The target was the OsmC-like protein from Actinomycetaceae.

Target sequence: MAQLSARRIGHLHFTAVNDRGASVEIGKGPEQFTPGELMQLAVAGCQALSADSRFEQALGEDYHATFTVSADANREENRFTAFHTALEVEFADMPEEARAALLGRVDRAIERACTVGRTLDHPAPHNLEIRDAAGN

Starting antibody Fv, numbered sequentially along each chain: VH: QVQLVQSGAEVKKPGASVKVSCKGSGYTFTDSFIHWVRQAPGQRLEWIGEIRPGDGKADYNQKFKGRVTLTVDISASTAYMELSSLRSEDTAVYYCARERISKGYFLDIWGQGTLVTVSS VL: DVVMTQSPLSLPVTPGEPASISCRSSQYLVDDELGIPFNWYLQKPGQSPQLLIYGASKRASGVPDRFSGSGSGTDFTLKISRVEAEDVGVYYCMQANIVPYTFGQGTKVEIK

Here is the predicted structure of the unmutated complex.
């Protein structure tokens, strides 16, 4: 995986970039995403992207979908306890049996492909190293 | 080395049950699904179901609904298939096979097979 | 259920000659980020099946390069560029697009 980077722009504000020309503003102010919001979007985005090819094949490359995501929290422990994604898809005239079969295939694809979901299902360590930028 | 080792051959009477074990070694057991596939004499391979060892979630071929139960013992790295209400047409070699999660939709390692014979 | 239809069902070959096996799916097999849910297996006499080709075209570890797979959607082909004596056995195609996963009838390859 390519390394991600971010630069501090100001008070409680970092701008992150990847190597493909995308950027995101991290912080708690206007036009910024909090780390918790980014975590929720990572969960829902992973599910939506893992399902995309099967919806596209069944409904056409111009199919319409939106998602919303929220999380439950344990405030005393300062952690999320659950994530709730709603993926809304326009099925048009698809018969109920065909829709049910498609949703079964989508669920199996998400189960196999979604790295974020699998990461949440297993403990992953996370570390921080603080270094002098000048090498001292 | 990665391998799946199954329990030995069984002879059963109609109406009985059989439980076949499949022990995985050489890999992290919870990083894969375990599938069960059977082959009656002279017939094609027939998929029975799959189980995800991490949480025991199973998915079954509807043909076997109500007669097959898939379980796992994570601490023993072992999957089990139990087939009940046996009939003569259940005579077959039963295989377990591994699907690595996130690597593709394929069964890369197969057990040696367990012959189950159902006769009166 | 998805019906997988192989042709031919019996394939006598002379060593050194090419062989080709086709497989047709009754339903479209969707290509996603994990690849096409279509595989080829070889079951040698008295043995368990072994994976040859996954994702329609990718060779499994240890499989010689004389084996190649192709196809997408509903039509798939396995080719052996030069058959060897060790290649005898029954070849099965398999779809993993929708449960139950289903296999073809098998193609028995044997030396004539």
């Amino acid at each position: 995986m390519a390394q991600l980077s971010a630069r501090r722009i100001g008070h409680l504000h970092f701008t992150a970039v990847n190597d493909r020309g995308a950027s995101v503003e991290i912080g708690k102010g206007p036009e910024q995403f909090t780390p918790g919001e980014l975590m929720q979007l990572a969960v829902a985005g992973c599910q939506a992207l893992s399902a995309d090819s099967r919806f596209e094949q069944a409904l056409g490359e111009d199919y319409h979908a939106t998602f919303t995501v929220s999380a439950d929290a344990n405030r005393e422990e300062n952690r999320f306890t659950a994530f709730h994604t709603a993926l809304e898809v326009e099925f048009a005239d698809m018969p109920e049996e065909a829709r049910a079969a498609l949703l079964g295939r989508v669920d199996r694809a998400i189960e196999r492909a979604c790295t974020v979901g699998r990461t949440l299902d297993h403990p992953a360590p996370h570390n921080l190293e603080i270094r002098d930028a000048a090498g001292n | 080395q990665v391998q799946l080792v199954q329990s030995g051959a069984e002879v059963k009477k109609p109406g009985a049950s059989v439980k076949v074990s499949c022990k995985g070694s050489g890999y992290t057991f919870t990083d894969s699904f375990i599938h069960w596939v059977r082959q009656a004499p002279g017939q094609r391979l027939e998929w029975i179901g799959e189980i995800r060892p991490g949480d025991g979630k199973a998915d079954y071929n509807q043909k076997f609904k109500g007669r097959v139960t898939l379980t796992v013992d994570i601490s023993a790295s072992t999957a089990y298939m139990e087939l009940s209400s046996l009939r003569s047409e259940d005579t077959a070699v039963y295989y377990c096979a591994r699907e690595r999660i996130s690597k593709g939709y394929f069964l890369d390692i197969w057990g040696q097979g367990t012959l189950v014979t159902v006769s009166s | 259920d998805v019906v997988m239809t192989q042709s031919p069902l019996s394939l006598p070959v002379t060593p050194g000659e090419p062989a080709s096996i086709s497989c047709r799916s009754s339903q479209y097999l969707v290509d996603d980020e994990l690849g096409i849910p279509f595989n080829w297996y070889l079951q040698k006499p008295g043995q368990s099946p072994q994976l040859l080709i996954y994702g329609a075209s990718k060779r499994a570890s240890g499989v010689p390069d004389r084996f190649s797979g192709s196809g997408s959607g509903t039509d798939f082909t396995l080719k052996i560029s030069r058959v060897e004596a060790e290649d005898v056995g029954v070849y099965y195609c398999m779809q993993a697009n929708i449960v139950p996963y289903t296999f073809g009838q098998g193609t028995k390859v044997e030396i004539k």

All structures and effects on binding were predicted computationally, and none was measured in a laboratory.

The light-chain mutation P37V was predicted to impair binding severely relative to the starting design, which served as the baseline. Pro37, in CDR-L1, had only grazed target Arg54, yet the mutant could not be placed confidently on the target. Proline may therefore have mattered more for the shape of the loop than for direct contact.

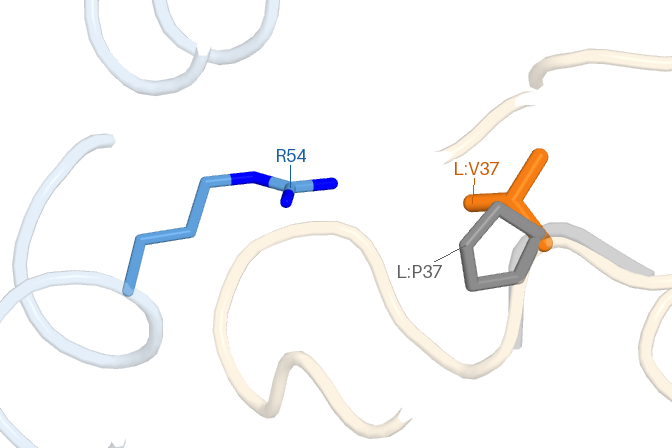
Light-chain P37V is overlaid on the baseline pose near target Arg54, with the old side chain gray, the new one orange and target residues blue. These views use one predicted model apiece and draw its polar contacts as dashes; the discussion ignores those that don't recur across predictions.

Light-chain Y28D was also predicted to impair binding greatly. The tyrosine in CDR-L1 had rested against target Gln57, and with aspartate no reliable pose emerged. Either the missing ring or the added negative charge could have been responsible.

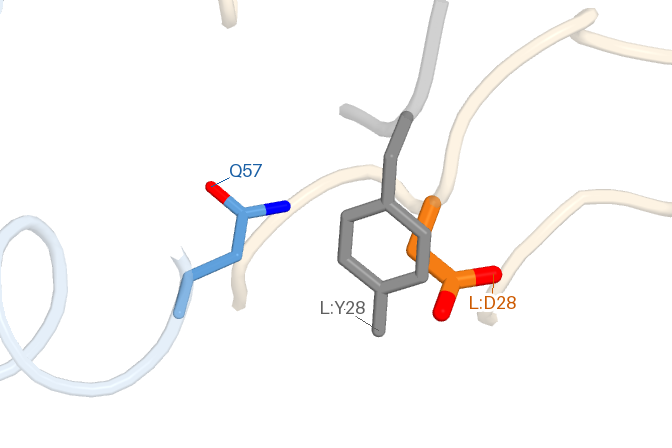
Light-chain Y28D is shown with target Gln57.

For heavy-chain H35P, the prediction was a large impairment of binding. His35 of CDR-H1 had made only marginal contact with target Arg112, and the mutant's placement was uncertain. Proline restricts the backbone and lacks an amide hydrogen, so it may have distorted the strand supporting the loop.

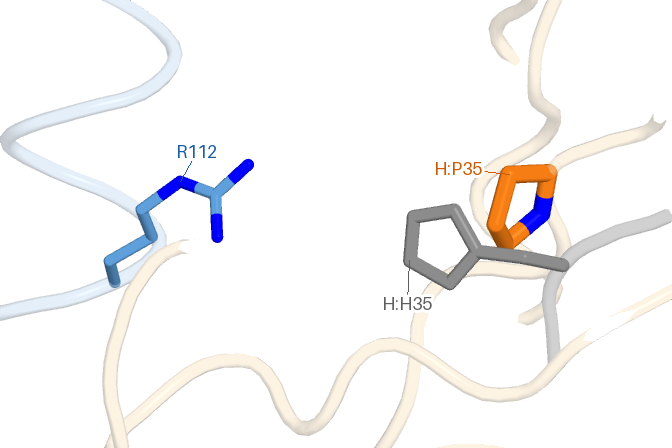
Heavy-chain H35P is shown with target Arg112.

The light-chain V30L mutation was predicted to impair binding. Val30 of CDR-L1 had packed against target Ser53, Arg54 and Gln57, whereas the leucine mutant gave no dependable pose. Since both residues are hydrophobic, size or shape was the likelier problem.

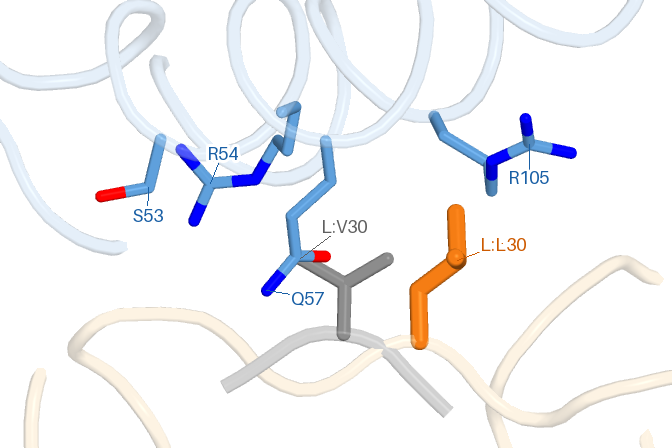
Light-chain V30L appears with target Ser53, Arg54, Gln57 and Arg105.

Light-chain I98Q was predicted to improve binding, and this mutant became the baseline. Both side chains at this CDR-L3 position lay against target Arg105, and a polar amide may have been a better neighbor for that charged residue. The contacts did not clearly explain the gain, since heavy-chain Asp31 lost its salt bridge to target Arg118 and light-chain Asn97 lost its hydrogen bond to target Arg54.

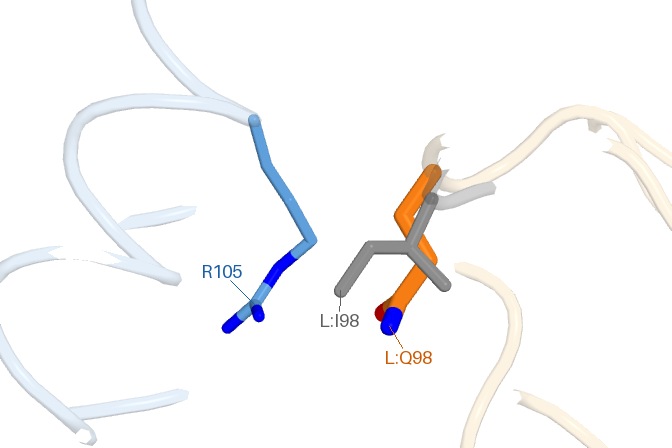
Light-chain I98Q is shown with target Arg105.

On this background, light-chain V30Q was predicted to impair binding sharply. Valine had still been seated against target Ser53, Arg54 and Gln57, but the glutamine mutant could not be positioned reliably. Together with V30L, this suggested that the site suited a short, branched side chain better than a longer one, polar or not.

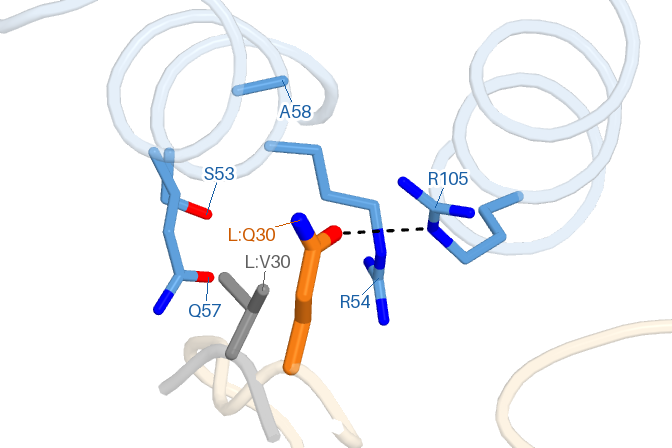
Light-chain V30Q appears with target Ser53, Arg54, Gln57, Ala58 and Arg105.

Heavy-chain S102G was predicted to improve binding and was carried forward. In the baseline, the side chain of this CDR-H3 serine had hydrogen-bonded to the backbone of target Arg112. Glycine made a backbone-to-backbone bond instead, and heavy-chain Asp31 regained its salt bridge to target Arg118. The flexibility of glycine may have let the loop settle more comfortably against the target helix.

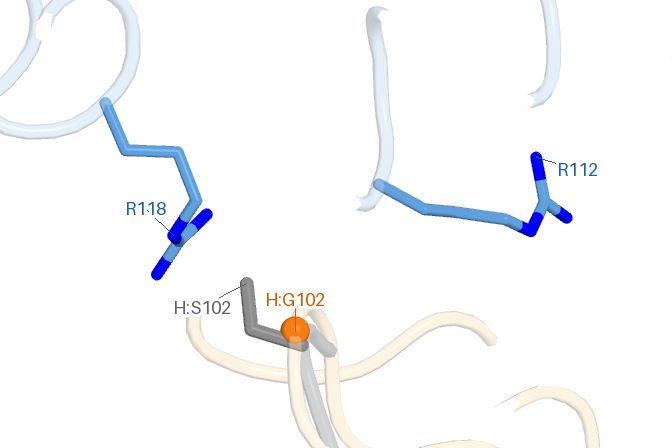
Heavy-chain S102G is shown with target Arg112 and Arg118.

In the heavy-chain double mutant F33I/R52Y, predicted binding was severely impaired. Phe33 of CDR-H1 had covered target Glu111 and Arg112, while isoleucine reached only Arg112. In CDR-H2, Arg52 had packed against Glu111 and formed a salt bridge with it, whereas tyrosine offered hydrogen bonds to Glu111 and Arg112. Light-chain Tyr101 also lost its contacts with target Arg108. Poorer packing and charge pairing around Glu111 were plausible causes, although the two mutations could not be judged separately.

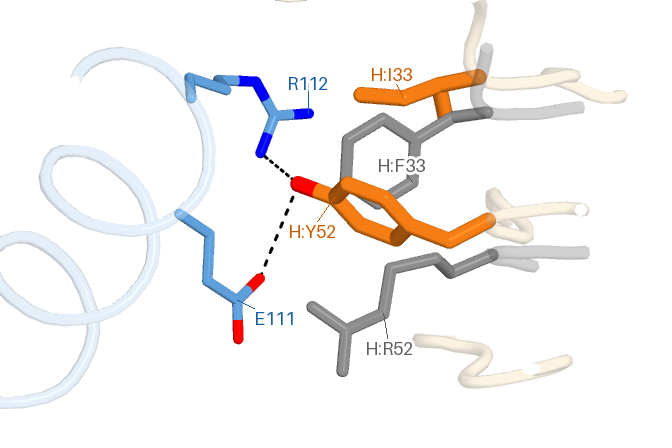
Heavy-chain F33I/R52Y appears with target Glu111 and Arg112.

Heavy-chain F33Y left predicted binding essentially unchanged and was not retained. Tyrosine stayed against target Arg112 and exchanged packing on target Glu111 for a hydrogen bond. Either aromatic ring appeared to serve here.

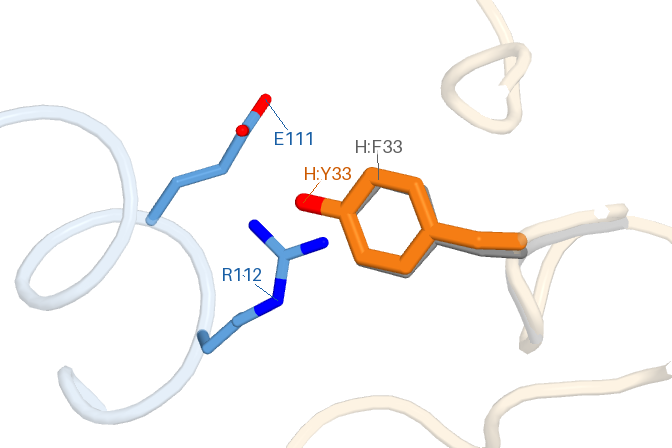
Heavy-chain F33Y is shown with target Glu111 and Arg112.

The light-chain charge reversal E33R had little predicted effect on binding, so the baseline stood. Glu33 of CDR-L1 had leaned on target Ala113, while arginine packed against target Ser50 and hydrogen-bonded to it. Neither formed a salt bridge with the target, which may explain why the sign of the charge mattered so little.

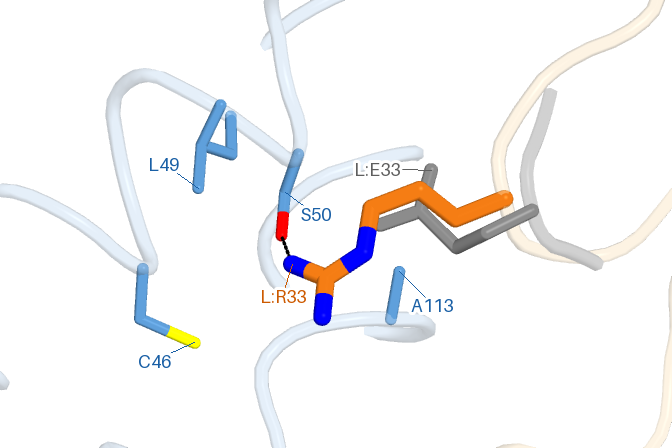
Light-chain E33R appears with target Cys46, Leu49, Ser50 and Ala113.

Combining heavy-chain I101Y with light-chain Y28L was predicted neither to improve nor to impair binding, and neither mutation was kept. The new CDR-H3 tyrosine lay against target Arg118 as isoleucine had, and light-chain Leu28 preserved the packing on target Gln57. Both sites seemed able to accept another bulky side chain.

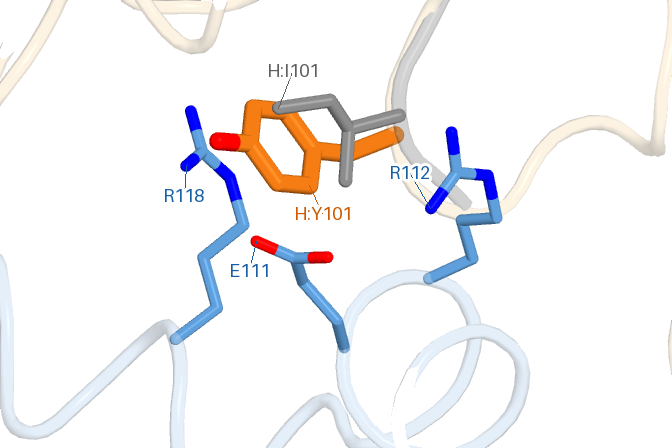
Heavy-chain I101Y is shown with target Glu111, Arg112 and Arg118.

Light-chain Y28T/D32G was predicted to impair binding. Thr28 scarcely reached target Gln57, and Gly32 gave up the aspartate's salt bridge to target Arg54, merely brushing that residue and Ser53. Light-chain Glu33 also shifted from target Ala113 to Leu49. The missing salt bridge was a plausible cause, but its effect was not isolated.

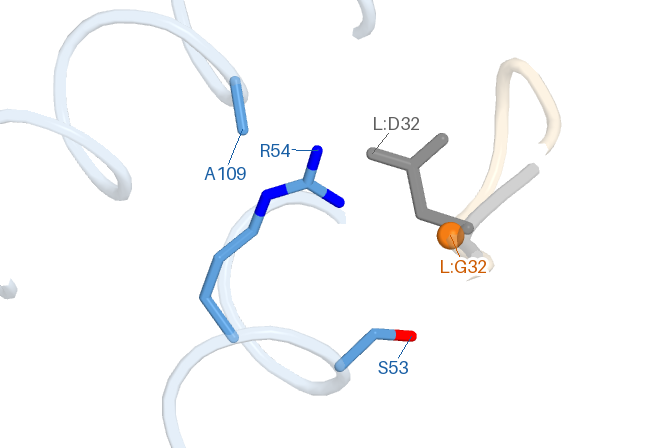
Light-chain D32G appears with target Ser53, Arg54 and Ala109.

With heavy-chain E99D, binding was predicted to be greatly impaired. Both acids at this CDR-H3 position formed a salt bridge with target Arg112, but in the mutant heavy-chain Phe33 no longer packed on target Glu111, and heavy-chain Glu50 was no longer near that like charge. Aspartate is one methylene shorter, so maintaining the bridge may have pulled the surrounding interface out of register.

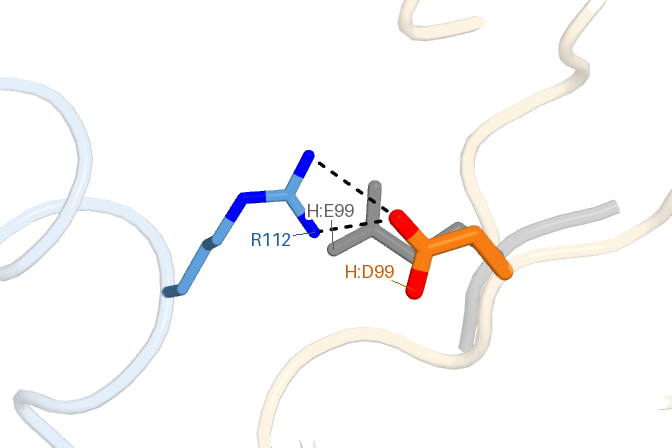
Heavy-chain E99D is shown with target Arg112.

The light-chain pair L34F/N97D was predicted to impair binding. Leu34 of CDR-L1 had contacted target Arg112 and Ala113, but phenylalanine kept only Ala113, on which light-chain Glu33 no longer packed. In CDR-L3, Asp97 formed salt bridges with target Arg54 and Arg105, which asparagine had only skimmed. The lost packing may have outweighed these new charge pairs.

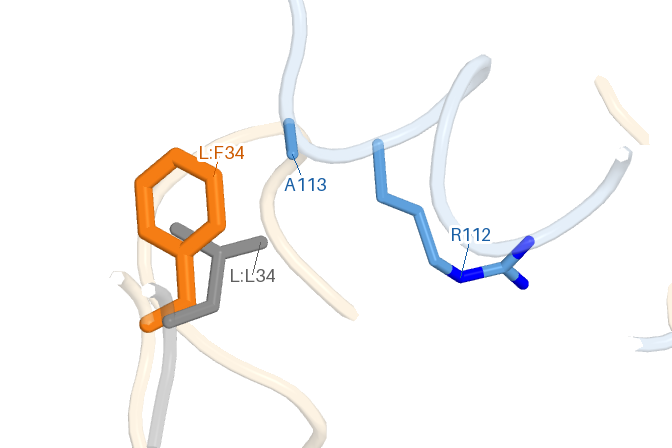
Light-chain L34F appears with target Arg112 and Ala113.

Light-chain Y28S/N97D made no appreciable difference to predicted binding and was set aside. Ser28 replaced the ring's packing on target Gln57 with a backbone hydrogen bond, and Asp97 again bridged target Arg54 and Arg105. Meanwhile, target Arg108 lost its salt bridges to heavy-chain Glu50 and Asp59 and its hydrogen bond to light-chain Tyr101, so gains and losses may have cancelled. The tolerance of serine here hinted that Y28D had suffered mainly from its charge.

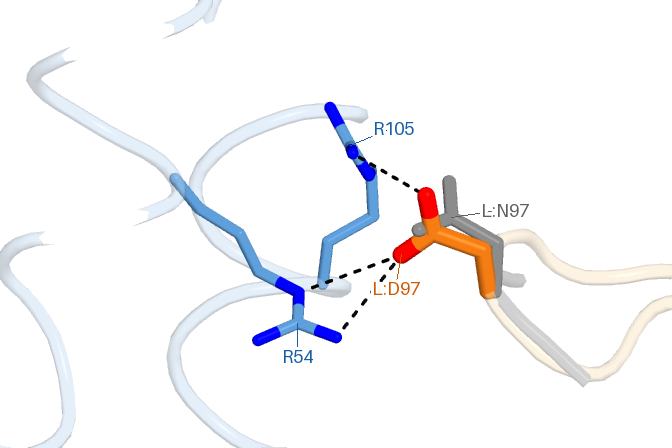
Light-chain N97D is shown with target Arg54 and Arg105.

Light-chain N97E/Y101D was predicted to improve binding, and both CDR-L3 mutations entered the baseline. Where asparagine had made little contact, Glu97 formed salt bridges with target Arg54 and Arg105 and packed along the latter. Asp101 traded the tyrosine's hydrogen bonds to target Arg108 and Arg112, and its packing on Arg108, for a salt bridge to Arg108. That arginine also gained a hydrogen bond to the backbone of light-chain Ala96 but lost its bridge to heavy-chain Asp59, which now sat near the like charge of target Glu111. Better charge matching with this arginine-rich surface probably explained the gain, though neither mutation was tested alone.

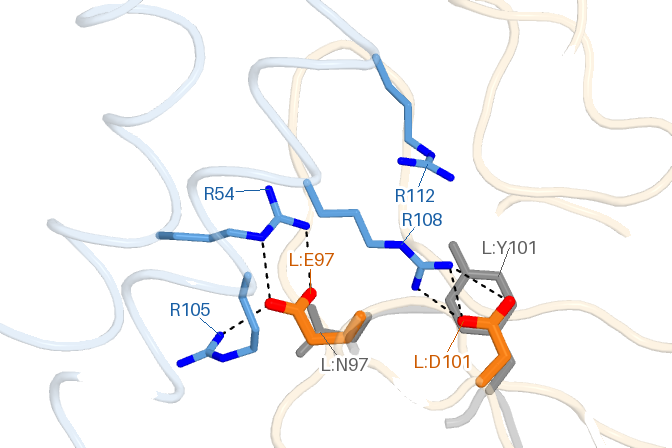
Light-chain N97E/Y101D appears with target Arg54, Arg105, Arg108 and Arg112.

Against the new baseline, light-chain P37Q was predicted to impair binding. Proline had lightly touched target Arg54, while glutamine made no consistent target contact. Heavy-chain Tyr105 gained packing on target Arg108, but heavy-chain Gly102 lost its backbone bond to target Arg112. As with P37V, the result suggested a structural role for the proline.

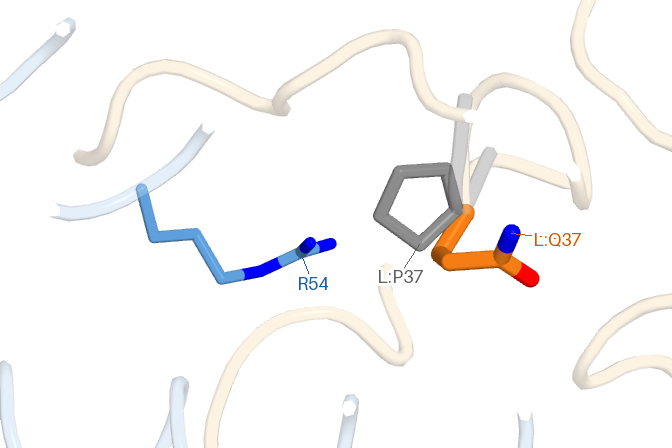
Light-chain P37Q is shown with target Arg54.

The best design combined heavy-chain S102G with light-chain N97E/I98Q/Y101D. Together these mutations were predicted to improve binding greatly over the starting design, and the interface was modelled with confidence.

Final sequence: VH: QVQLVQSGAEVKKPGASVKVSCKGSGYTFTDSFIHWVRQAPGQRLEWIGEIRPGDGKADYNQKFKGRVTLTVDISASTAYMELSSLRSEDTAVYYCARERIGKGYFLDIWGQGTLVTVSS VL: DVVMTQSPLSLPVTPGEPASISCRSSQYLVDDELGIPFNWYLQKPGQSPQLLIYGASKRASGVPDRFSGSGSGTDFTLKISRVEAEDVGVYYCMQAEQVPDTFGQGTKVEIK

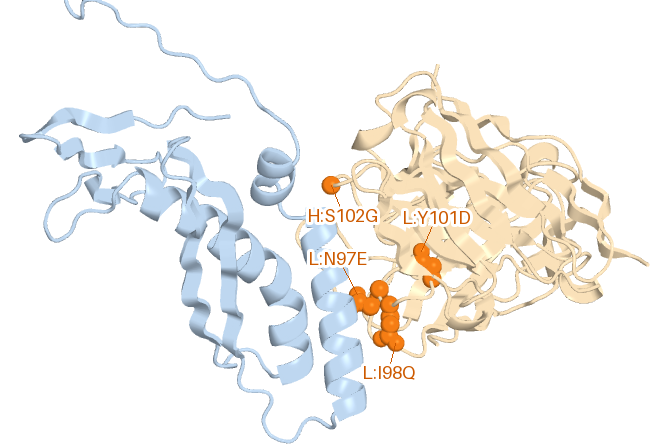
The whole final complex is shown with the target pale blue, the antibody pale orange and the side chains that differ from the start as orange spheres.

Overall, the predictions favored a binder that met the target's helical arginines with acidic side chains of suitable reach. Heavy-chain Glu99 paired with target Arg112, heavy-chain Glu50 with Arg108 and Arg112, and heavy-chain Asp31 with Arg118. Light-chain Asp32 and Glu97 engaged target Arg54, with Glu97 also reaching Arg105, while light-chain Asp101 held Arg108. The acidic target residue Glu111 was matched by heavy-chain Arg52 and Lys57.

Around these charges, the predictions favored an aromatic ring at heavy-chain position 33 and glycine at 102, together with light-chain valine at 30, proline at 37 and polar glutamine at 98. They disfavored shortening heavy-chain Glu99, placing proline at heavy-chain position 35, lengthening light-chain Val30, replacing light-chain Pro37 and putting aspartate at light-chain position 28. Heavy-chain Arg52 and light-chain Asp32 and Leu34 also seemed worth preserving, although that evidence came only from double mutants.